A phenylalanine among the leucines and isoleucines of an N-terminal helix marks the site examined here on quinol monooxygenase YgiN from Dyadobacter sp. SG02. The binder was a three-helix minibinder of 86 residues. Nothing was measured: all structures were predicted, and binding outcomes were computed from their interfaces.

Target sequence: MTNPGFSKWILTGIILLFVMDINAQNSMGANAGLSPNQVISQVGKQQSGTGRVLSGQVINASPWIVRLAKLEIHPDFLDQYKAAIEEHTQAALESEPGVLTLYAMTEEKHPNRVTVLEIYASNEAYQTHLKTAHFIKYKTGTQKMVKSLELVNVDAIAFGAKSDVLQLKK

Starting binder: SGLLAMVEEMQEAFEALAADARKTLNQGNRKEAIKEFITALEIFLDYNENVLKQMEDEGADEEDIEDVEDYIEILEAGVKILKALQ

This is the structural model for those sequences.
Amino acid sequence: MTNPGFSKWILTGIILLFVMDINAQNSMGANAGLSPNQVISQVGKQQSGTGRVLSGQVINASPWIVRLAKLEIHPDFLDQYKAAIEEHTQAALESEPGVLTLYAMTEEKHPNRVTVLEIYASNEAYQTHLKTAHFIKYKTGTQKMVKSLELVNVDAIAFGAKSDVLQLKK
Amino acid sequence: SGLLAMVEEMQEAFEALAADARKTLNQGNRKEAIKEFITALEIFLDYNENVLKQMEDEGADEEDIEDVEDYIEILEAGVKILKALQ
């Protein structure tokens, strides 16, 4: 008798539950249109046709995918989580040219609140990242450590860094 | 077996990605949540397709092959349904 560890009924249930949640959101009458504030925010990104460099310049981030991952880590797992995100960050930046930025940080006064700034060169780069062994290891290994997760897609106003921020010199 | 361990590890990753999409949906970001869920389904679909090919090449148990074939059918249907809801 073989148990593949994932029954077809569980998989079907996960899909159906998501579809049900979509329909429930529609029945709550949520405002689905762009608000004037969202439109004004888009117009407020006035950027000239200047060439772009990740270091030392403010750039237009299209077609980049920019996300914030806001996590709360169960206190008993904080050290394990820090080790996992550090390993993941190193593996991604060493092996994936489409992963442009992964900055992970904690709040000084609330060290179990973690924010990760993620920048991918494109949607294809993001999808490729999700298929990597290091991402799968990170995601599966940390699932039980994460109390809550909020993924926030953001629009760039300005991204800048000095060209030598990550250089190994004094 | 090693294939069972690989499936279990990928199952956990899929469940975590699906849970992320549900959190995005609860935040009111319906369009993005659907894209995220489709991405999770397609990743797991690709993984199961690769596992199926390896099982066929190595002559794995027919019952195991049928299980993975069933997962592929369900995932393909899920992608189709979610793309229609976009």

The starting binder met two target surfaces: the helix bearing that phenylalanine, F18, and a region running from L130 into a strand around L151. Each design was compared with the parent, the best design up to that point, and its substitutions were carried forward only if it became the new parent. All substitutions were in the binder.

## Design 1: L17S+L41P

Binder L17 in helix 1 lay against target F135, and L41 in helix 2 against target I15. The design underperformed in silico and could not be placed reliably on the target. Serine offers little nonpolar surface and proline disrupts helices, so either could have been responsible.

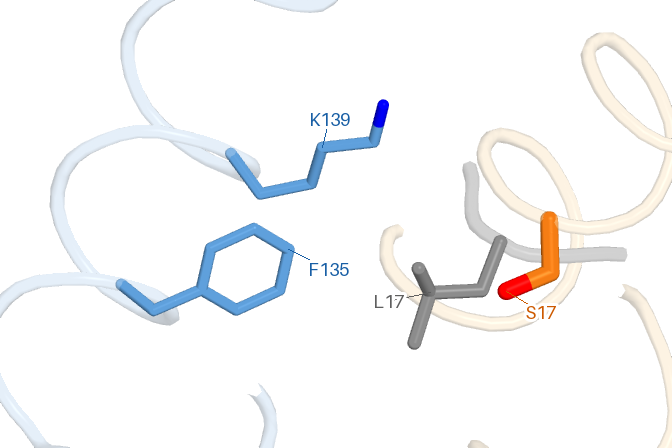
L17S laid onto the parent's pose near target F135 and K139, with the old side chain gray, the new one orange and target residues blue. Only one of the repeated predictions is pictured each time, with dashes for its possible hydrogen bonds; some don't hold up in repeat predictions, and the text doesn't count them.

## Design 2: L4F+L82Y

L4, at the start of helix 1, touched target P4, while L82 in helix 3 rested on target F18. Computed binding went down, and the pose became uncertain. The aromatic rings may have been too bulky for spaces that had held leucine.

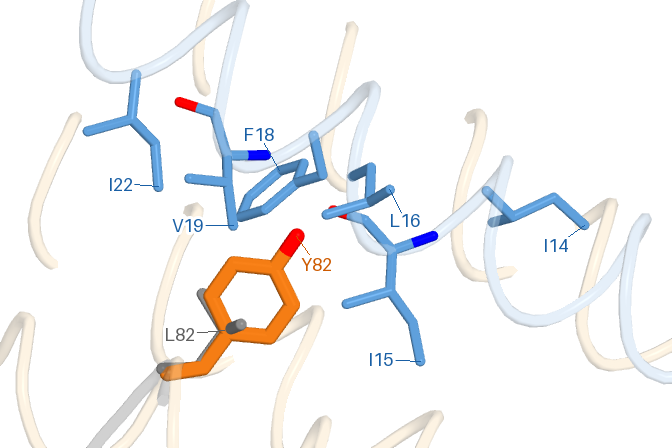
L82Y laid onto the parent's pose near target I15, F18, V19 and I22.

## Design 3: E9K+I74M

E9 in helix 1 contacted target I136, and I74 in helix 3 sat against target K8 and L11. The pair scored below the parent, with no dependable model of the complex. The charge reversal or the exchange of a branched side chain for flexible methionine could each have unsettled the fit.

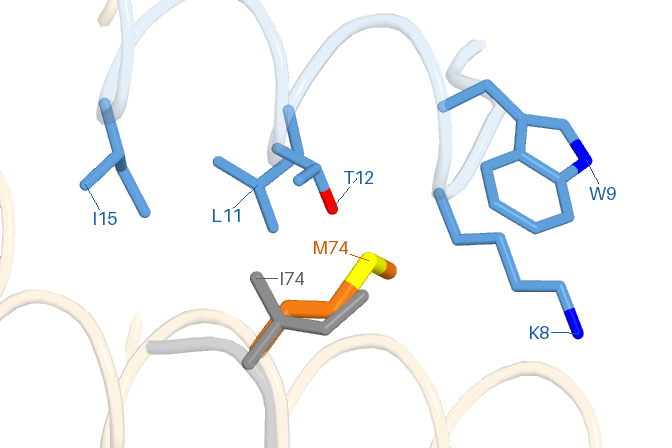
I74M laid onto the parent's pose near target K8, L11, T12 and I15.

## Design 4: N48S+L82V

N48 in helix 2 had no consistent target partner, and L82 leaned on target F18. This design was predicted to bind far better and became the parent.

S48 also stayed clear of the target, while V82 still reached F18. Binder I34 joined in against F18 and binder D67 formed a salt bridge with target K8, although binder L25 left F18 and binder Y71 left target S7. A smaller residue at 82 may have let the helices settle more snugly, consistent with the tyrosine result, but S48 could also have contributed.

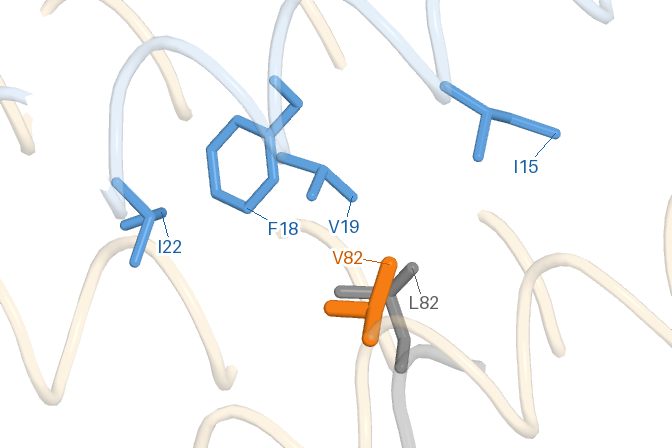
L82V beside target I15, F18, V19 and I22.

## Design 5: E9K+L17A

In the new parent, E9 lay on target I136, and L17 only grazed target F135 and K139. Predicted affinity was lower. The binder shifted: K9 found no stable partner, A17 and A13 moved against target P97, and binder E42 came near the like-charged target E124. Both positions had now been changed in two weaker designs, though never alone, so the cause remained unresolved.

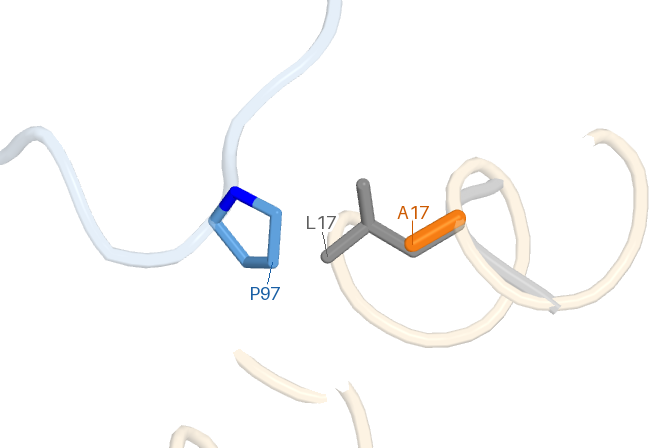
L17A near target P97, with the parent laid onto the new pose.

## Design 6: E12K

E12 in helix 1 just brushed target T140. Computed binding was essentially unchanged, and the parent was retained. K12 made the same marginal contact, and binder D20 gained one with target L151. Charge at 12 apparently mattered little in this pose.

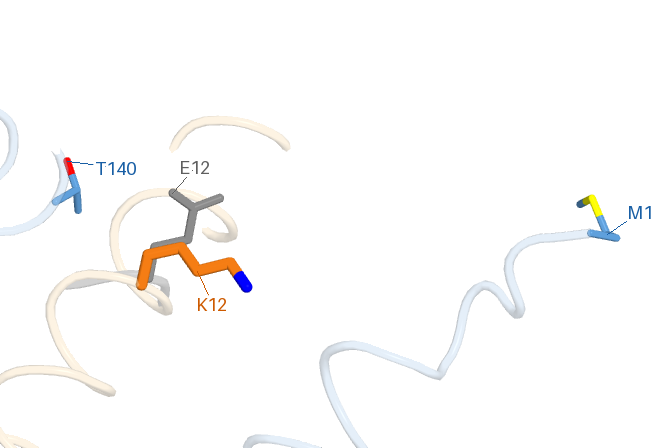
E12K with target M1 and T140.

## Design 7: E15R+I74F

E15 in helix 1 rested against target I14, and I74 against target K8 and L11. The design scored far below the parent and yielded no trustworthy pose. As with methionine, replacing I74 may have spoiled a close fit at L11, but the charge reversal at 15 was an equally possible cause.

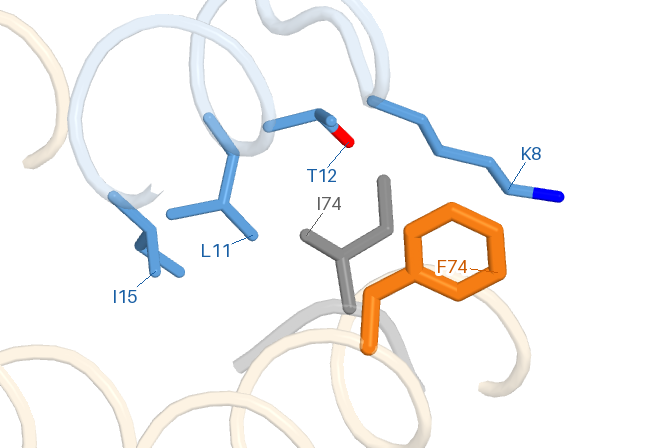
I74F near target K8, L11, T12 and I15.

## Design 8: F14Y+L41K

F14 in helix 1 covered target L11 and I14, and L41 covered target I15. Computed binding went down sharply. The binder adopted a different pose, in which Y14 hydrogen-bonded to target D21, and K41 formed a salt bridge with D21 and a hydrogen bond with target Q25. Burying polar groups on the greasy patch was probably too costly, and the new polar bonds did not appear to compensate.

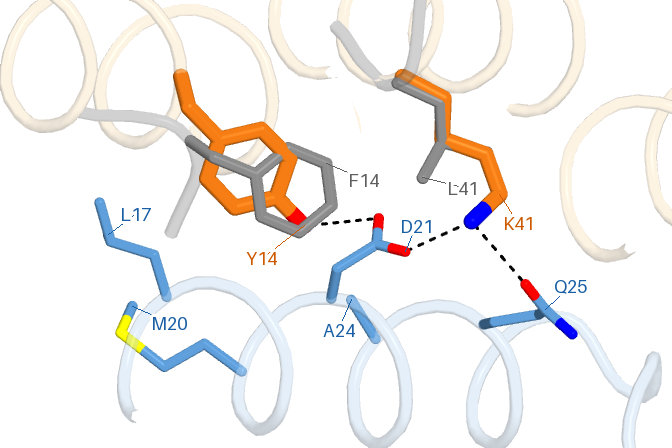
F14Y+L41K near target L17, M20, D21 and Q25, with the parent laid onto the new pose.

## Design 9: R22Q+I43L

R22 in helix 1 formed a salt bridge with target D21, and I43 in helix 2 contacted target L130 and K131. The design outperformed the parent in silico by a wide margin and replaced it.

Q22 held D21 through a hydrogen bond, and L43 lay against target I136. Binder G2 made a backbone-to-backbone hydrogen bond with target L149, against which binder A5 also settled. Binder L25 returned to target F18 as I34 and V82 left it. The gain probably reflected this broader reseating, which could not be assigned to either substitution alone.

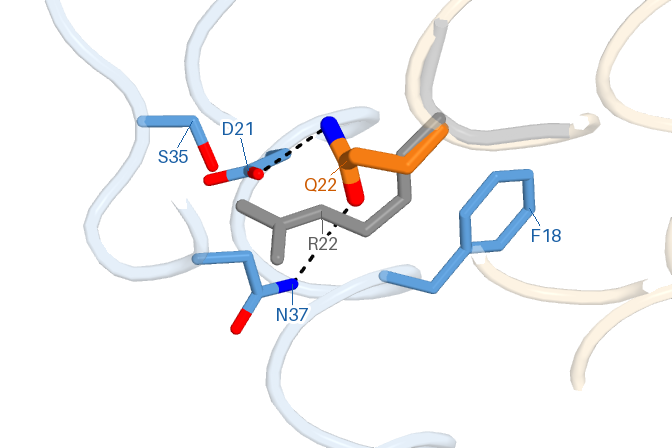
R22Q near target F18, D21, S35 and N37, with the parent laid onto the new pose.

## Design 10: A13V

A13 in helix 1 now touched target L130. With valine, predicted affinity was higher, and this design became the parent. V13 kept L130 and extended to target F135 and I136, suggesting that its extra methyl groups filled a hydrophobic hollow. Binder S1 also met target E150, and the backbone of binder G2 hydrogen-bonded to target S148.

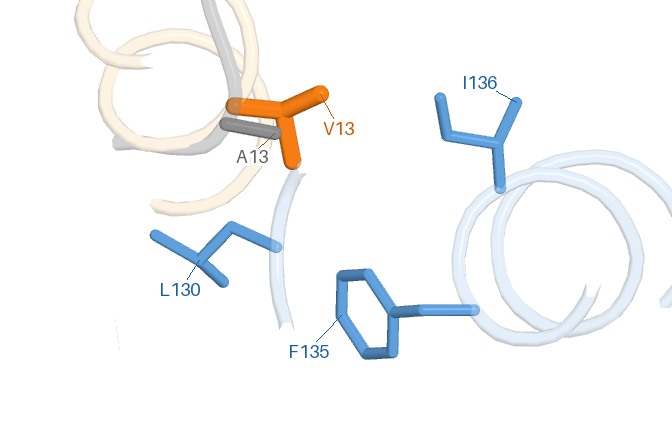
A13V among target L130, F135 and I136.

## Design 11: R30I+E49K

In helix 2, R30 lay along target I22 and hydrogen-bonded to target N26, whereas E49 had no regular partner. The design scored level with the parent and was not kept. I30 touched target Q25 instead, K49 remained unengaged, and binder M6, M10 and Y47 lost interactions with target K139. The bond to N26 seemed dispensable.

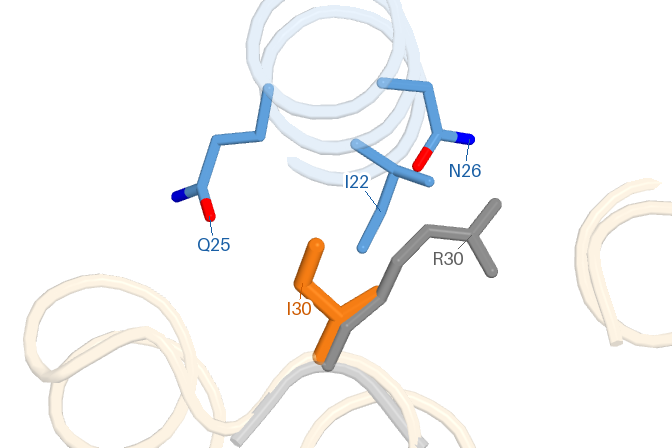
R30I beside target I22, Q25 and N26.

## Design 12: L3W+K23N

At opposite ends of helix 1, L3 skimmed target V146 and K147, and K23 made no lasting contact. The design was predicted to bind worse. W3 and N23 only grazed target K147 and N37, respectively. Binder Q54 gained a hydrogen bond to target H74, while binder S1 and G2 lost their contacts with target E150 and S148. These small changes did not clearly explain the decline.

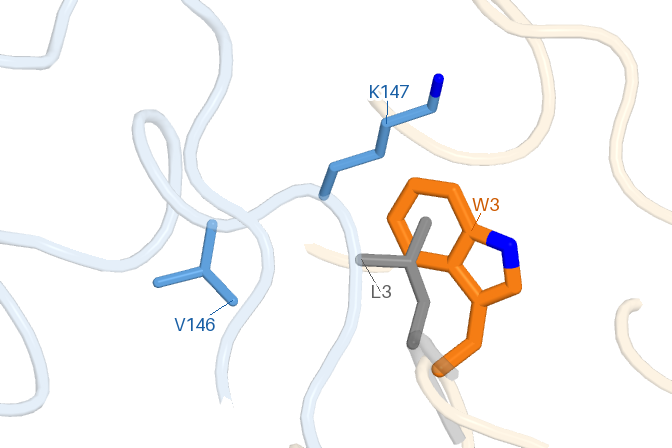
L3W beside target V146 and K147.

## Design 13: L3F+E12D

L3 lightly touched target V146 and K147, while E12 by now formed a salt bridge with target R67 and a hydrogen bond with target Y126. Predicted affinity stayed about the same, and the parent stood.

F3 rested on K147, and binder L4 met target P4. The shorter D12 lost both polar bonds, which were either worth little or offset by the new packing. The E150 and S148 contacts vanished again, so their loss alone probably did not account for design 12.

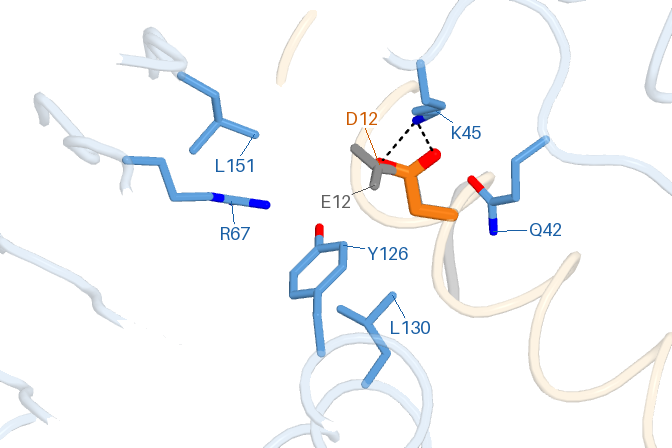
E12D near target R67, Y126, L130 and L151.

## Design 14: Y47L+D67G

Y47 in helix 2 hydrogen-bonded to target K139 and lay across K139, T140 and Q143, while D67 in helix 3 formed a salt bridge with target K8. The design underperformed badly in silico.

The pose shifted, L47 lost hold of the target, and G67 reached K8 only through a backbone hydrogen bond. The binder's N terminus also lost its bonds to target S148 and L149. Removing an anchor from each target surface was the likely cause, perhaps compounded by glycine loosening helix 3.

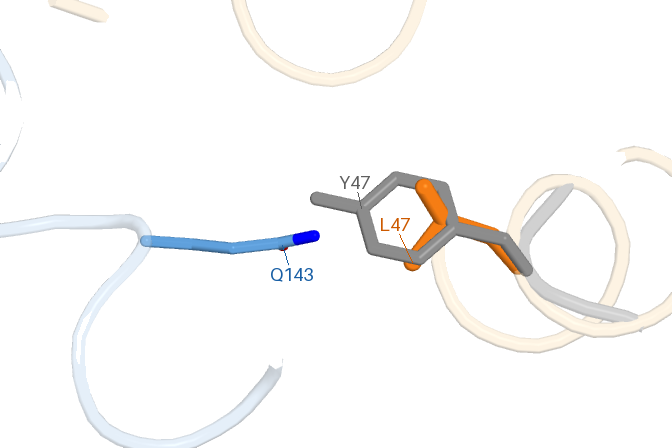
Y47L near target Q143, with the parent laid onto the new pose.

## Design 15: A18V

A18 in helix 1 was at the edge of contact with target I14. The variant scored on a par with the parent and was set aside. V18 pressed on I14 and binder A21 reached target F18, but binder F14 and F37 lost I14. The added bulk seemed merely to exchange one contact for another.

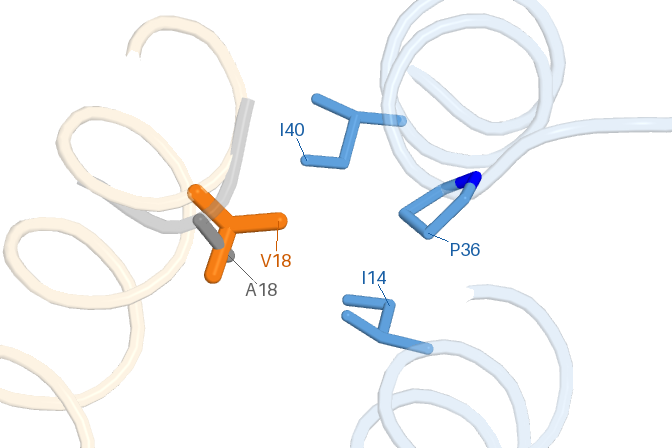
A18V near target I14, P36 and I40.

## Design 16: M10F

M10 in helix 1 lay along target K139. Computed binding held steady, and the parent remained. F10 covered both K139 and T140, but binder M6 lost its backbone bond to K139, and the contacts with target E150 and S148 were lost too. The position appeared to accept a ring without net benefit.

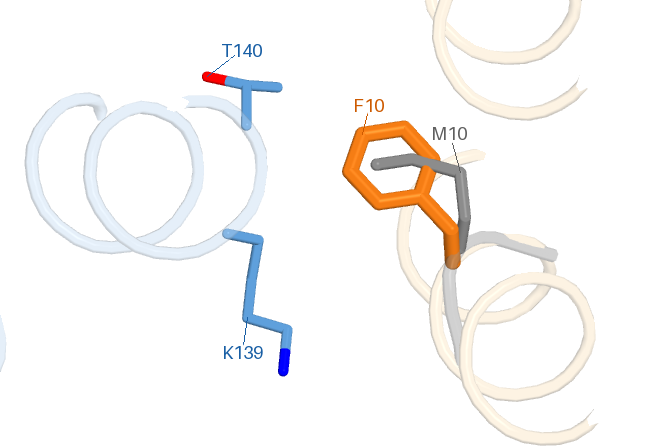
M10F beside target K139 and T140.

## Design 17: A16S+G28N

A16 in helix 1 touched target K131, and G28, in the following loop, had no persistent partner. The design was predicted to bind about as well as the parent and was not adopted. S16 kept K131 and hydrogen-bonded to the backbone of target Q127, while N28 brushed target Q25. The new bond may only have replaced one to water.

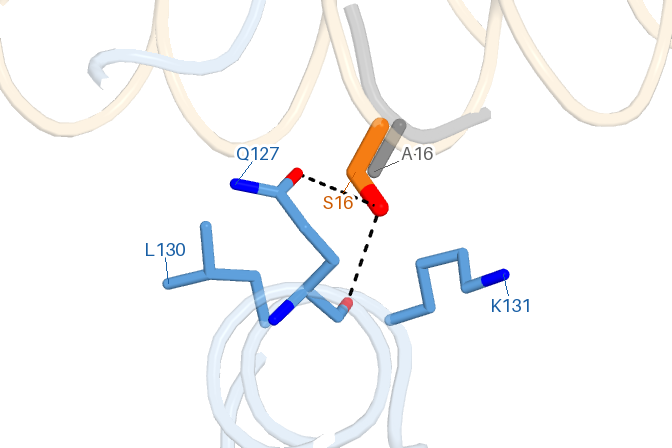
A16S beside target Q127, L130 and K131.

## Design 18: Q11M+Y71F

Q11 in helix 1 hydrogen-bonded to the backbone of target S7, and Y71 in helix 3 lay on target K8 and L11. Predicted affinity was similar, leaving the parent in place.

M11 traded the bond for nonpolar contact with target I10 and L11, and F71 kept K8 and L11 while adding S7. Binder M6 and M10 lost target K139, and binder E15 lost target I14. The hydroxyl at 71 seemed unnecessary, although gains and losses may have cancelled.

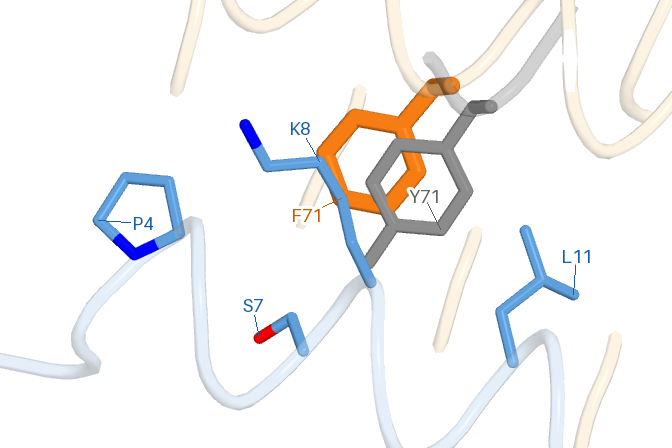
Y71F beside target P4, S7, K8 and L11.

## Final design and target preferences

Design 10 was the best overall, carrying A13V+R22Q+I43L+N48S+L82V. It was predicted to bind far better than the starting binder, with a confidently modelled interface.

Final binder: SGLLAMVEEMQEVFEALAADAQKTLNQGNRKEAIKEFITALELFLDYSENVLKQMEDEGADEEDIEDVEDYIEILEAGVKIVKALQ

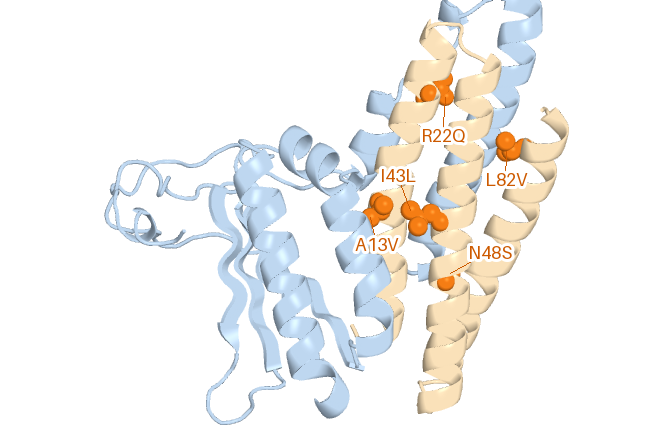
The final complex, with the target pale blue, the binder pale orange and side chains that differ from the start as orange spheres.

The predictions favored hydrophobic cover for target L11, I14, I15, F18, V19 and I22, supplied by binder F14, L25, F37, L41, F44, Y71, I74 and L85. Binder D67 and D70 supplied acidic partners for target K8, and Q22 a neutral hydrogen-bond donor for target D21.

On the second surface, they favored a compact, branched nonpolar residue at binder position 13 against target L130, F135 and I136, the only gain traced to a single substitution. The best model also had leucine at 43 against I136, tyrosine at 47 along target K139 to Q143, and a backbone bond from G2 to target L149. Added bulk at 10 or 18 and a new hydrogen bond from 16 brought no computed gain.

The changes to avoid, all inferred from paired substitutions, were polar groups or proline at 14 and 41, a large ring at 82, replacement of I74, lysine at 9, small residues at 17, and the joint loss of Y47 and D67. Overall, the predictions favored close-fitting nonpolar side chains on both surfaces, with charged and hydrogen-bonding groups at their edges.